# A nanobody against an archaeal CRM domain

The nanobody covers a largely helical surface of an archaeal CRM domain-containing protein, along with neighboring loops. The patch mixes acidic side chains, small hydrophobic ones and exposed backbone.

Target sequence: MMKAPLHIIKYAKNRDLLVSLRIGKEGVTDSLIKELDAQLRSKNIIKLKANKQILASSEQRNTVFLDLANSTNSSLIFQRGNVAVYWRPK

Starting binder: QVQLQESGGGLVQAGGSLRLSCAASGNTSRISTMGWYRQAPGKEREFVAGIYGVRTNYADSVKGRFTISRDNAKNTVYLQMNSLKPEDTAVYYCAARLRNSVPLYWGQGTQVTVSS

Predicted structure:
């Protein structure tokens, strides 16, 4: 069962939610995981984007983004293309 | 660079238990995450359980029934599956991501079938 309430899911799709973290050519680093974890501790909802050509396929995008949620003990509540939104409730 | 081999799948009655194993070889010192995904016929592959450092995470559908663990000396990850249900029927895949990498490495999969 999905844990995120409807208002959180609606906010995750909001155009005003800015990308605050990116996966670059160095891939998923410990630094990236630590930064995502720190941002989630502060804001609860974080939008992340993989830079162009980092993720090769639709399946790779989904599984890498799920792996990131697992690494930060958070939920992947929205994903489209190279964009993912993570949520970690209090 | 990393090879993963699953074992332990099989046929089991509802309510029963199975333990899956995933042995890693190759460049295992660079492994950052390990975990289990599953895919039922006609469905997308879904996350089941994973380990990152001391953190473990579970899909809601398996919490309280499945336990992931790791034996670092053997570079092996286990999935203890208790209270199995017919909806747990799937091919179970072991996956790993290396540090400073993007793609996940995948095992061949092991079939788990839960009969009612």
């Amino acid at each position: 069962m999905m844990k995120a309430p409807l208002h959180i899911i609606k906010y995750a799709k909001n155009r005003d939610l800015l990308v605050s973290l990116r996966i670059g050519k160095e891939g998923v680093t410990d630094s990236l995981i630590k930064e995502l974890d720190a941002q989630l501790r502060s804001k609860n909802i974080i939008k992340l984007k993989a830079n162009k050509q980092i993720l090769a396929s639709s399946e790779q995008r989904n599984t890498v983004f799920l792996d990131l949620a697992n690494s930060t003990n958070s939920s992947l509540i929205f994903q489209r293309g190279n964009v993912a939104v993570y949520w970690r409730p209090k | 660079q990393v090879q993963l081999q699953e074992s332990g799948g099989g046929l089991v009655q509802a309510g029963g238990s199975l333990r899956l194993s995933c042995a890693a070889s190759g460049n295992t010192s660079r492994i950052s995450t390990m975990g289990w995904y599953r895919q039922a016929p006609g469905k997308e592959r879904e996350f089941v359980a994973g380990i990152y450092g001391v953190r473990t995470n579970y899909a809601d559908s398996v919490k309280g029934r499945f336990t992931i663990s790791r034996d670092n000396a053997k570079n092996t990850v286990y999935l203890q599956m208790n209270s199995l249900k017919p909806e747990d029927t799937a091919v179970y895949y072991c996956a790993a991501r290396l540090r400073n990498s993007v793609p996940l490495y995948w095992g061949q999969g092991t079939q788990v079938t839960v009969s009612s």

Residues are numbered sequentially along each chain, without an antibody numbering scheme. All structures and binding effects here are computed estimates that no experiment has tested. Substitutions always belong to the binder, and each variant is built from and compared with the current lead, initially the starting binder.

## The CDR loops and the target's V28

How would binding shift with S32->Y in CDR1, G50->H in CDR2 and V102->L in CDR3? S32 and G50 graze the target's D30 and N70, respectively, while V102 rests against its G27 and I54.

It would probably weaken greatly. All three larger side chains gain contacts, but the binder's T33 loses target D67, and its R97 loses a hydrogen bond to the backbone of target V28. The added bulk may displace these polar anchors.

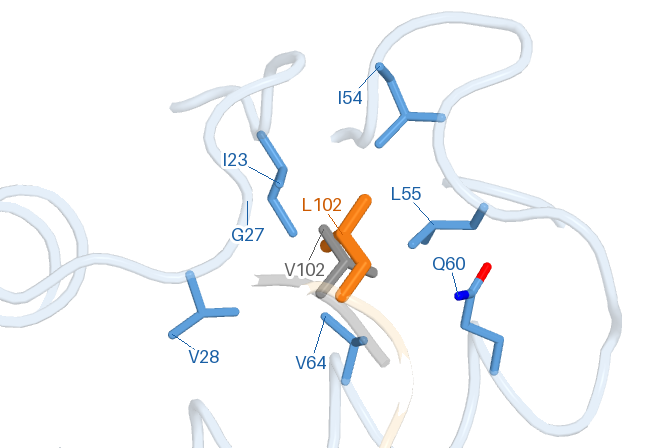
V102->L near target G27, I54, L55 and V64, with the old side chain gray, the new one orange and target residues blue. In every panel, a dashed line is a polar contact in that particular model; the text counts only contacts that most of the models share.

Would a variant with Y52->L and S101->R lose grip on the target? Y52, in CDR2, lies against target I33 and S71, and S101, in CDR3, forms a backbone-to-backbone hydrogen bond with target V28.

Yes, its predicted grip loosens sharply, and no reliable binding arrangement emerges. Leucine may cover less surface than the aromatic ring, or arginine may crowd the backbone pairing.

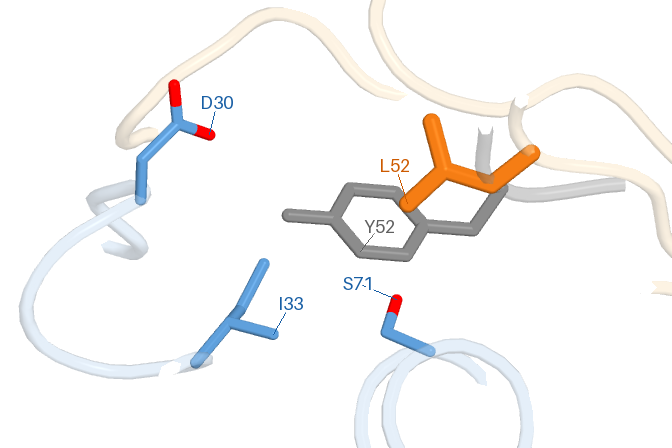
Y52->L near target D30, I33 and S71, overlaid on the earlier pose.

Do T33->A, L98->V and S101->P weaken the interaction? T33, in CDR1, touches and hydrogen-bonds to target D67, while in CDR3 L98 brushes target V28 and S101 pairs with its backbone.

Yes, the modeled interaction is much weaker, with no dependable placement. Alanine lacks threonine's hydroxyl and proline lacks a backbone NH, so either could cost a hydrogen bond.

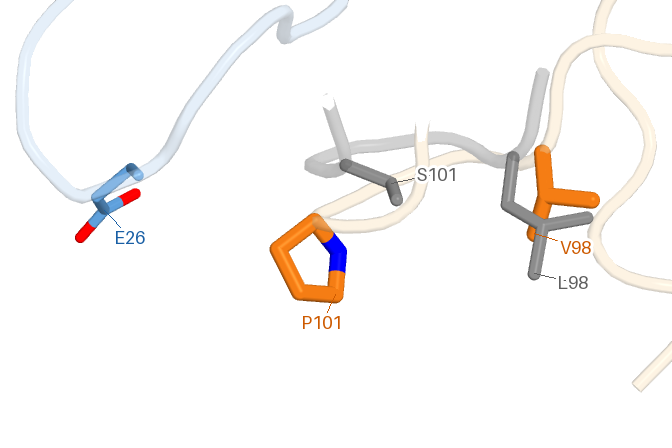
S101->P and L98->V near target E26.

Does binding get worse or better with N100->F and L104->I in CDR3? N100 pairs with the backbone of target V28 and touches T29, while L104 contacts target V64.

Much worse, most likely. The binder adopts a different pose, with F100 against target V28, I33, V64, D67 and L68 and I104 lacking a lasting partner. Burying the ring apparently comes at the expense of the original backbone pairing.

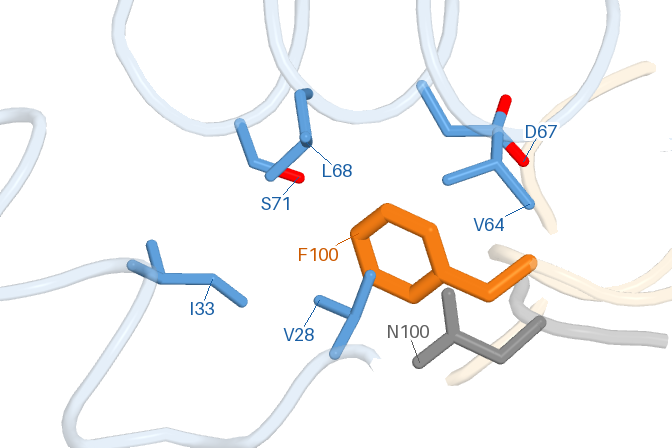
N100->F among target V28, I33, V64, D67 and L68, with the old binder overlaid on the new pose.

## CDR1, CDR2 and the target's helical face

Is the variant with M34->V in CDR1 and V54->E in CDR2 a weaker or stronger partner? Neither original residue holds a persistent target contact.

Apparently neither, by prediction. V34 skims target N70 and E54 finds no partner. The binder's L104 gains target D67, perhaps offsetting the loss of its N57 contact with target N70 and its R97 bond to target V28. The lead is unchanged.

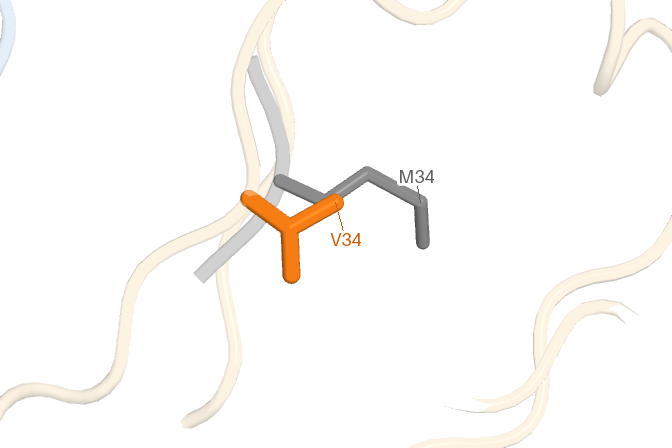
M34->V, with no target residue close enough to draw.

How would binding respond to S32->H, Y52->P and S101->G? S32 lightly touches target D30, Y52 covers target I33 and S71, and S101 bonds to the V28 backbone.

It would likely weaken severely, and the model finds no convincing fit. Proline removes the aromatic surface and constrains CDR2, while glycine may make CDR3 too flexible, though their effects cannot be separated.

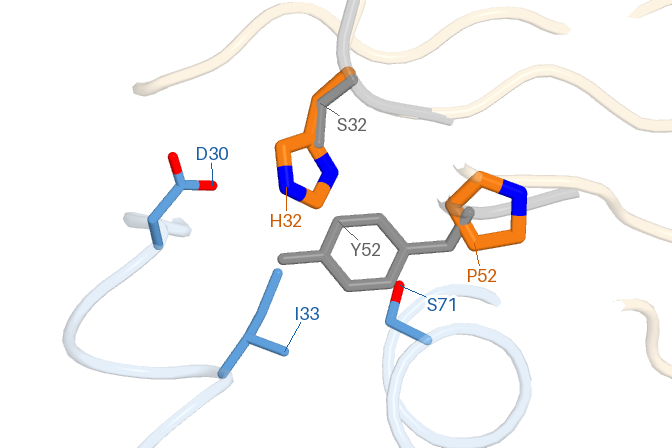
Y52->P and S32->H near target D30, I33 and S71, overlaid on the earlier pose.

Would Y52->R with R97->Y loosen the binder's grip? Y52 meets target I33 and S71, while R97, in CDR3, both salt-bridges to target D67 and hydrogen-bonds to the V28 backbone.

Yes, the expected grip is far looser, and the binder's position becomes uncertain. Tyrosine cannot supply the salt bridge, and an arginine at 52 evidently does not compensate.

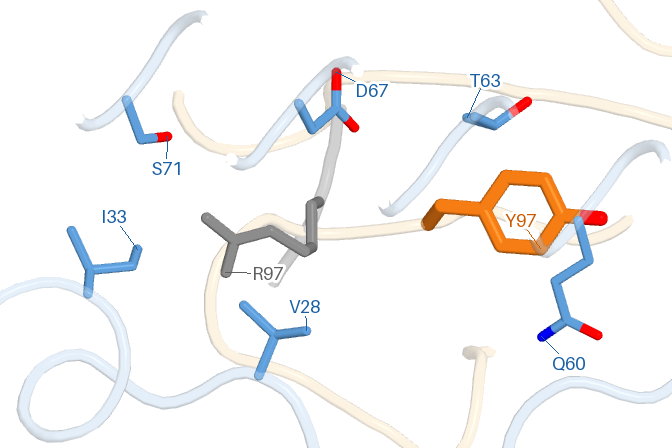
R97->Y near target V28, I33, D67 and S71.

Does combining N57->R with N100->F weaken the interaction? N57, in CDR2, leans on target N70, and N100 contacts target T29 and the V28 backbone.

Yes, it is predicted to weaken. R57 has no stable partner, and F100 again settles between target V28, I33, V64, D67 and L68 in an altered pose. Since both N100->F variants move this way, the ring probably drives the rearrangement.

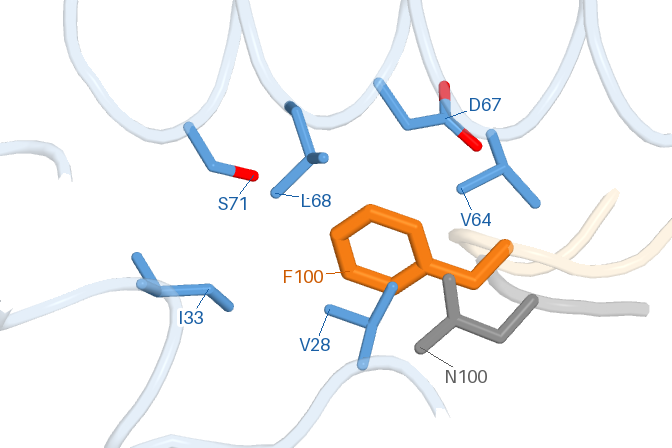
N100->F among target V28, I33, V64, D67 and L68, with the old binder superimposed on the new pose.

## CDR3 and its neighbors around the target's V64 and D67

Is binding worse or better with N57->T, N100->S and V102->I? The original residues contact target N70, target V28 and T29, and target G27 and I54, respectively.

Far worse, in all likelihood, with no trustworthy docking geometry. These modest changes together may disturb a close fit, but there are no contacts to show how.

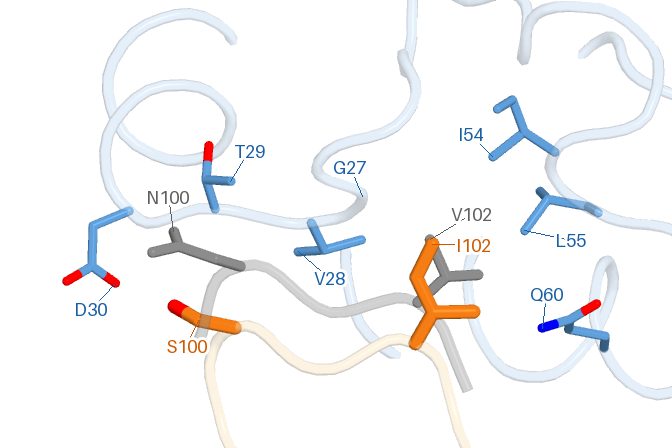
V102->I and N100->S near target G27, V28, T29 and I54.

Do T33->S and L104->I make a weaker or stronger partner? T33 hydrogen-bonds to and rests against target D67, while L104 touches target V64.

Much weaker, the model suggests. I104 reaches target T63 as well as V64, but S33 only grazes D67. The binder also loses its R55 salt bridge to target D37 and its R97 bond to target V28. Threonine's methyl group may help seat this region.

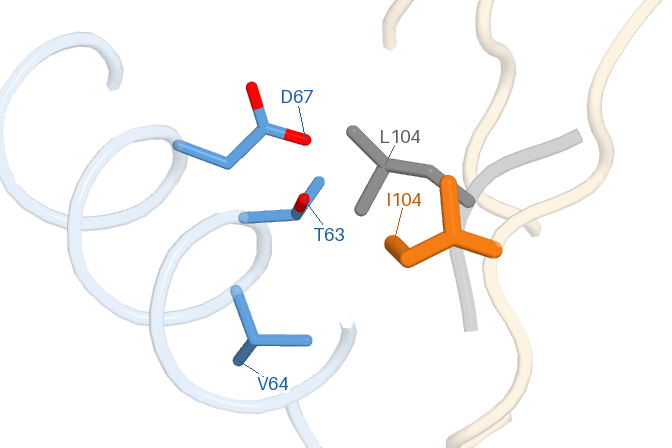
L104->I beside target T63, V64 and D67.

What would S101->F with L104->Y do to binding? S101 pairs with the target's V28 backbone, and L104 sits against its V64.

It would probably weaken drastically, as no credible complex forms. Two aromatic rings may be too bulky where CDR3 approaches the target so closely.

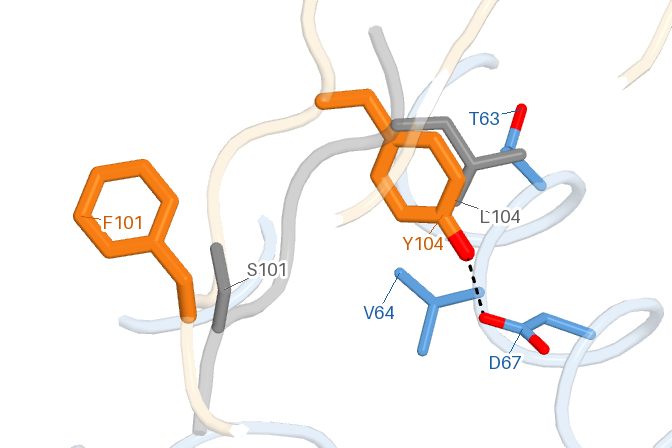
L104->Y and S101->F near target T63, V64 and D67.

Would the binder lose grip with M34->V and G53->K? Neither M34 nor G53, in CDR2, makes regular contact with the target.

No, its predicted grip tightens, and this variant becomes the current lead. V34 brushes target N70 and K53 has no consistent partner. As in the earlier M34->V variant, L104 gains target D67 and R97 loses its bond to target V28. These contacts do not explain the gain, though added positive charge may suit the acidic surface.

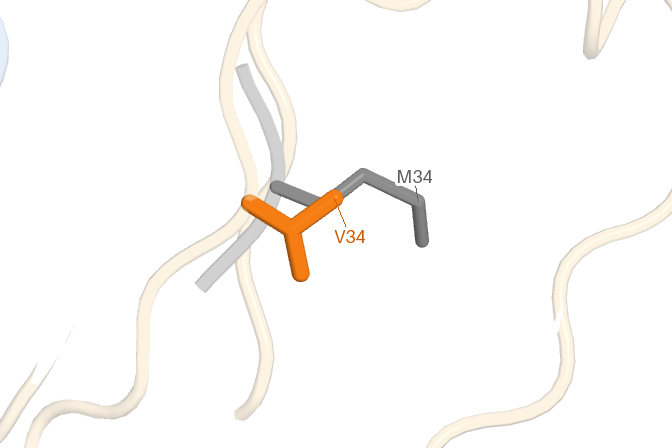
M34->V, with no target residue within drawing range.

Do V54->E, P103->I and L104->I weaken the new lead's interaction? V54 has no lasting contact, P103 in CDR3 skims target Q60, and L104 now touches target T63, V64 and D67.

No, the computed interaction tightens, and all three substitutions carry forward into the current lead. E54 remains unpartnered, I103 still skims Q60, and I104 keeps T63 and V64. Elsewhere, K53 forms a salt bridge with target D30, V102 reaches target L55, and R97 trades a bond to target S71 for its old one to V28. The loops may be better seated, but no single substitution can take the credit, and L104->I also appears in two much poorer variants.

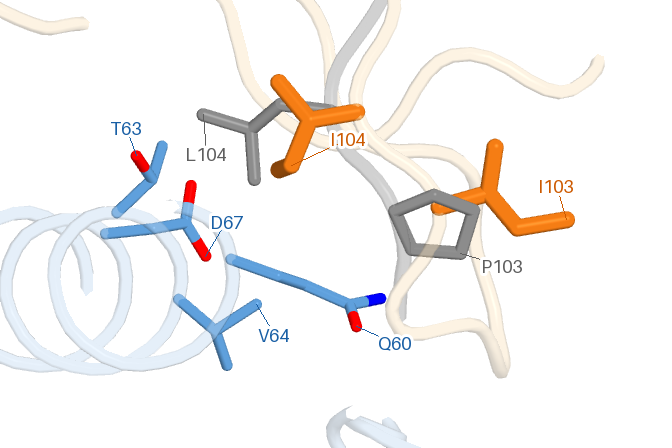
L104->I and P103->I near target Q60, T63, V64 and D67.

Does binding get worse or better with V102->A and I104->L? V102 contacts target G27 and L55 and hydrogen-bonds through its backbone to Q60, while I104 lies against target T63 and V64.

Worse, most likely. A102 keeps the hydrogen bond but loses both packing partners, while L104 regains target D67. Alanine is probably too short to fill the space, although the reversion at 104 may contribute.

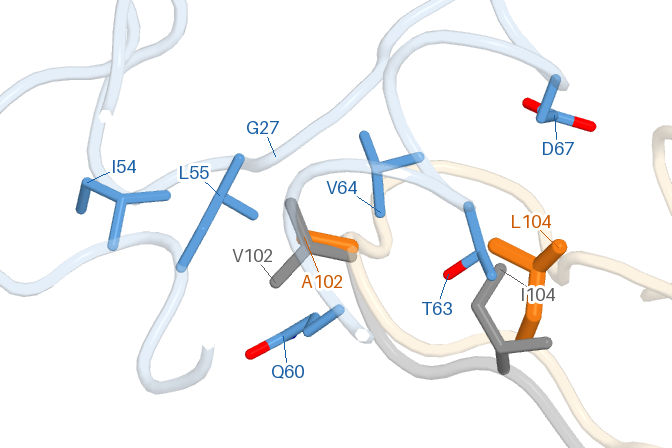
V102->A and I104->L near target G27, L55, Q60, T63, V64 and D67.

Is the variant with T33->S and R97->G a weaker or stronger partner? T33 hydrogen-bonds to target D67, and R97 links that same aspartate to the target's V28 backbone.

Far weaker, according to the prediction. S33 keeps its hydrogen bond this time, but G97 hardly reaches D67. The binder's N100 and V102 also lose target T29 and G27, respectively, suggesting that arginine helps hold CDR3 in place.

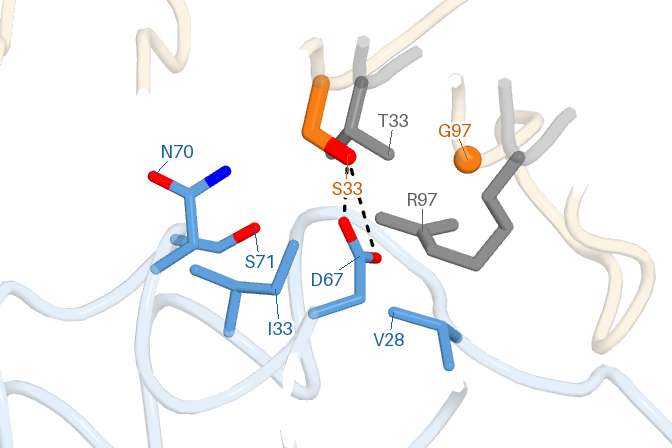
R97->G and T33->S near target V28, I33, D67 and S71.

How would binding shift with R97->W and N100->Q? R97 bridges target D67 and V28, while N100 touches target T29 and pairs with the V28 backbone.

It would likely weaken greatly, with no well-defined pose. Tryptophan, like tyrosine and glycine, lacks the charge to pair with D67, and the longer glutamine may add to the mismatch.

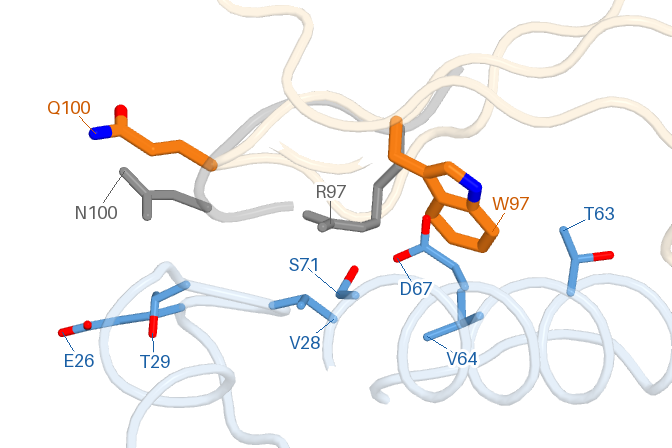
R97->W and N100->Q near target V28, T29 and D67, overlaid on the earlier pose.

## The whole interface

The best design carries M34->V, G53->K, V54->E, P103->I and L104->I. It has a confidently modeled interface and is predicted to bind far better than the starting binder.

Final binder: QVQLQESGGGLVQAGGSLRLSCAASGNTSRISTVGWYRQAPGKEREFVAGIYKERTNYADSVKGRFTISRDNAKNTVYLQMNSLKPEDTAVYYCAARLRNSVIIYWGQGTQVTVSS

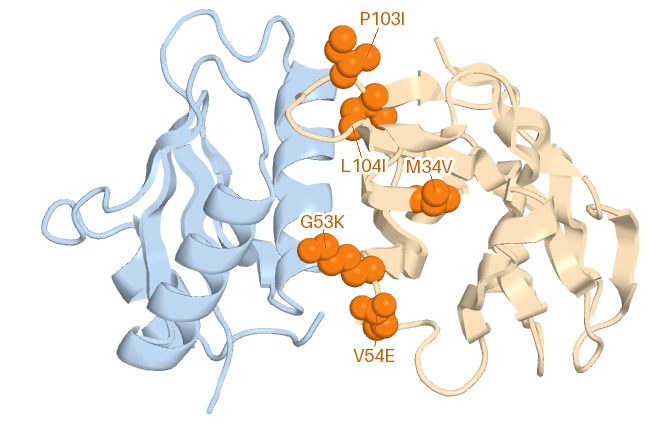
The final complex, with the target pale blue, the binder pale orange and side chains that differ from the start shown as orange spheres.

The predictions favor a binder that meets the target's acids with positive charge: R97 at D67, K53 at D30, R55 at D37 and framework R45 at E59. They also favor threonine at binder position 33 beside target D67, and compact polar residues at 100 and 101, whose backbones pair with target V28.

For packing, the favored side chains are tyrosine at 52 against target I33 and S71, valine at 102 against target G27 and L55, and an aliphatic residue at 104 against target T63 and V64. Framework F47 and W106 extend the cover to target N70 and T63.

The predictions argue against replacing R97, Y52, T33 or S101, or crowding CDR3 with aromatic rings, although these changes were only tried in combinations. The gains come from changes around the edges that leave the central residues in place.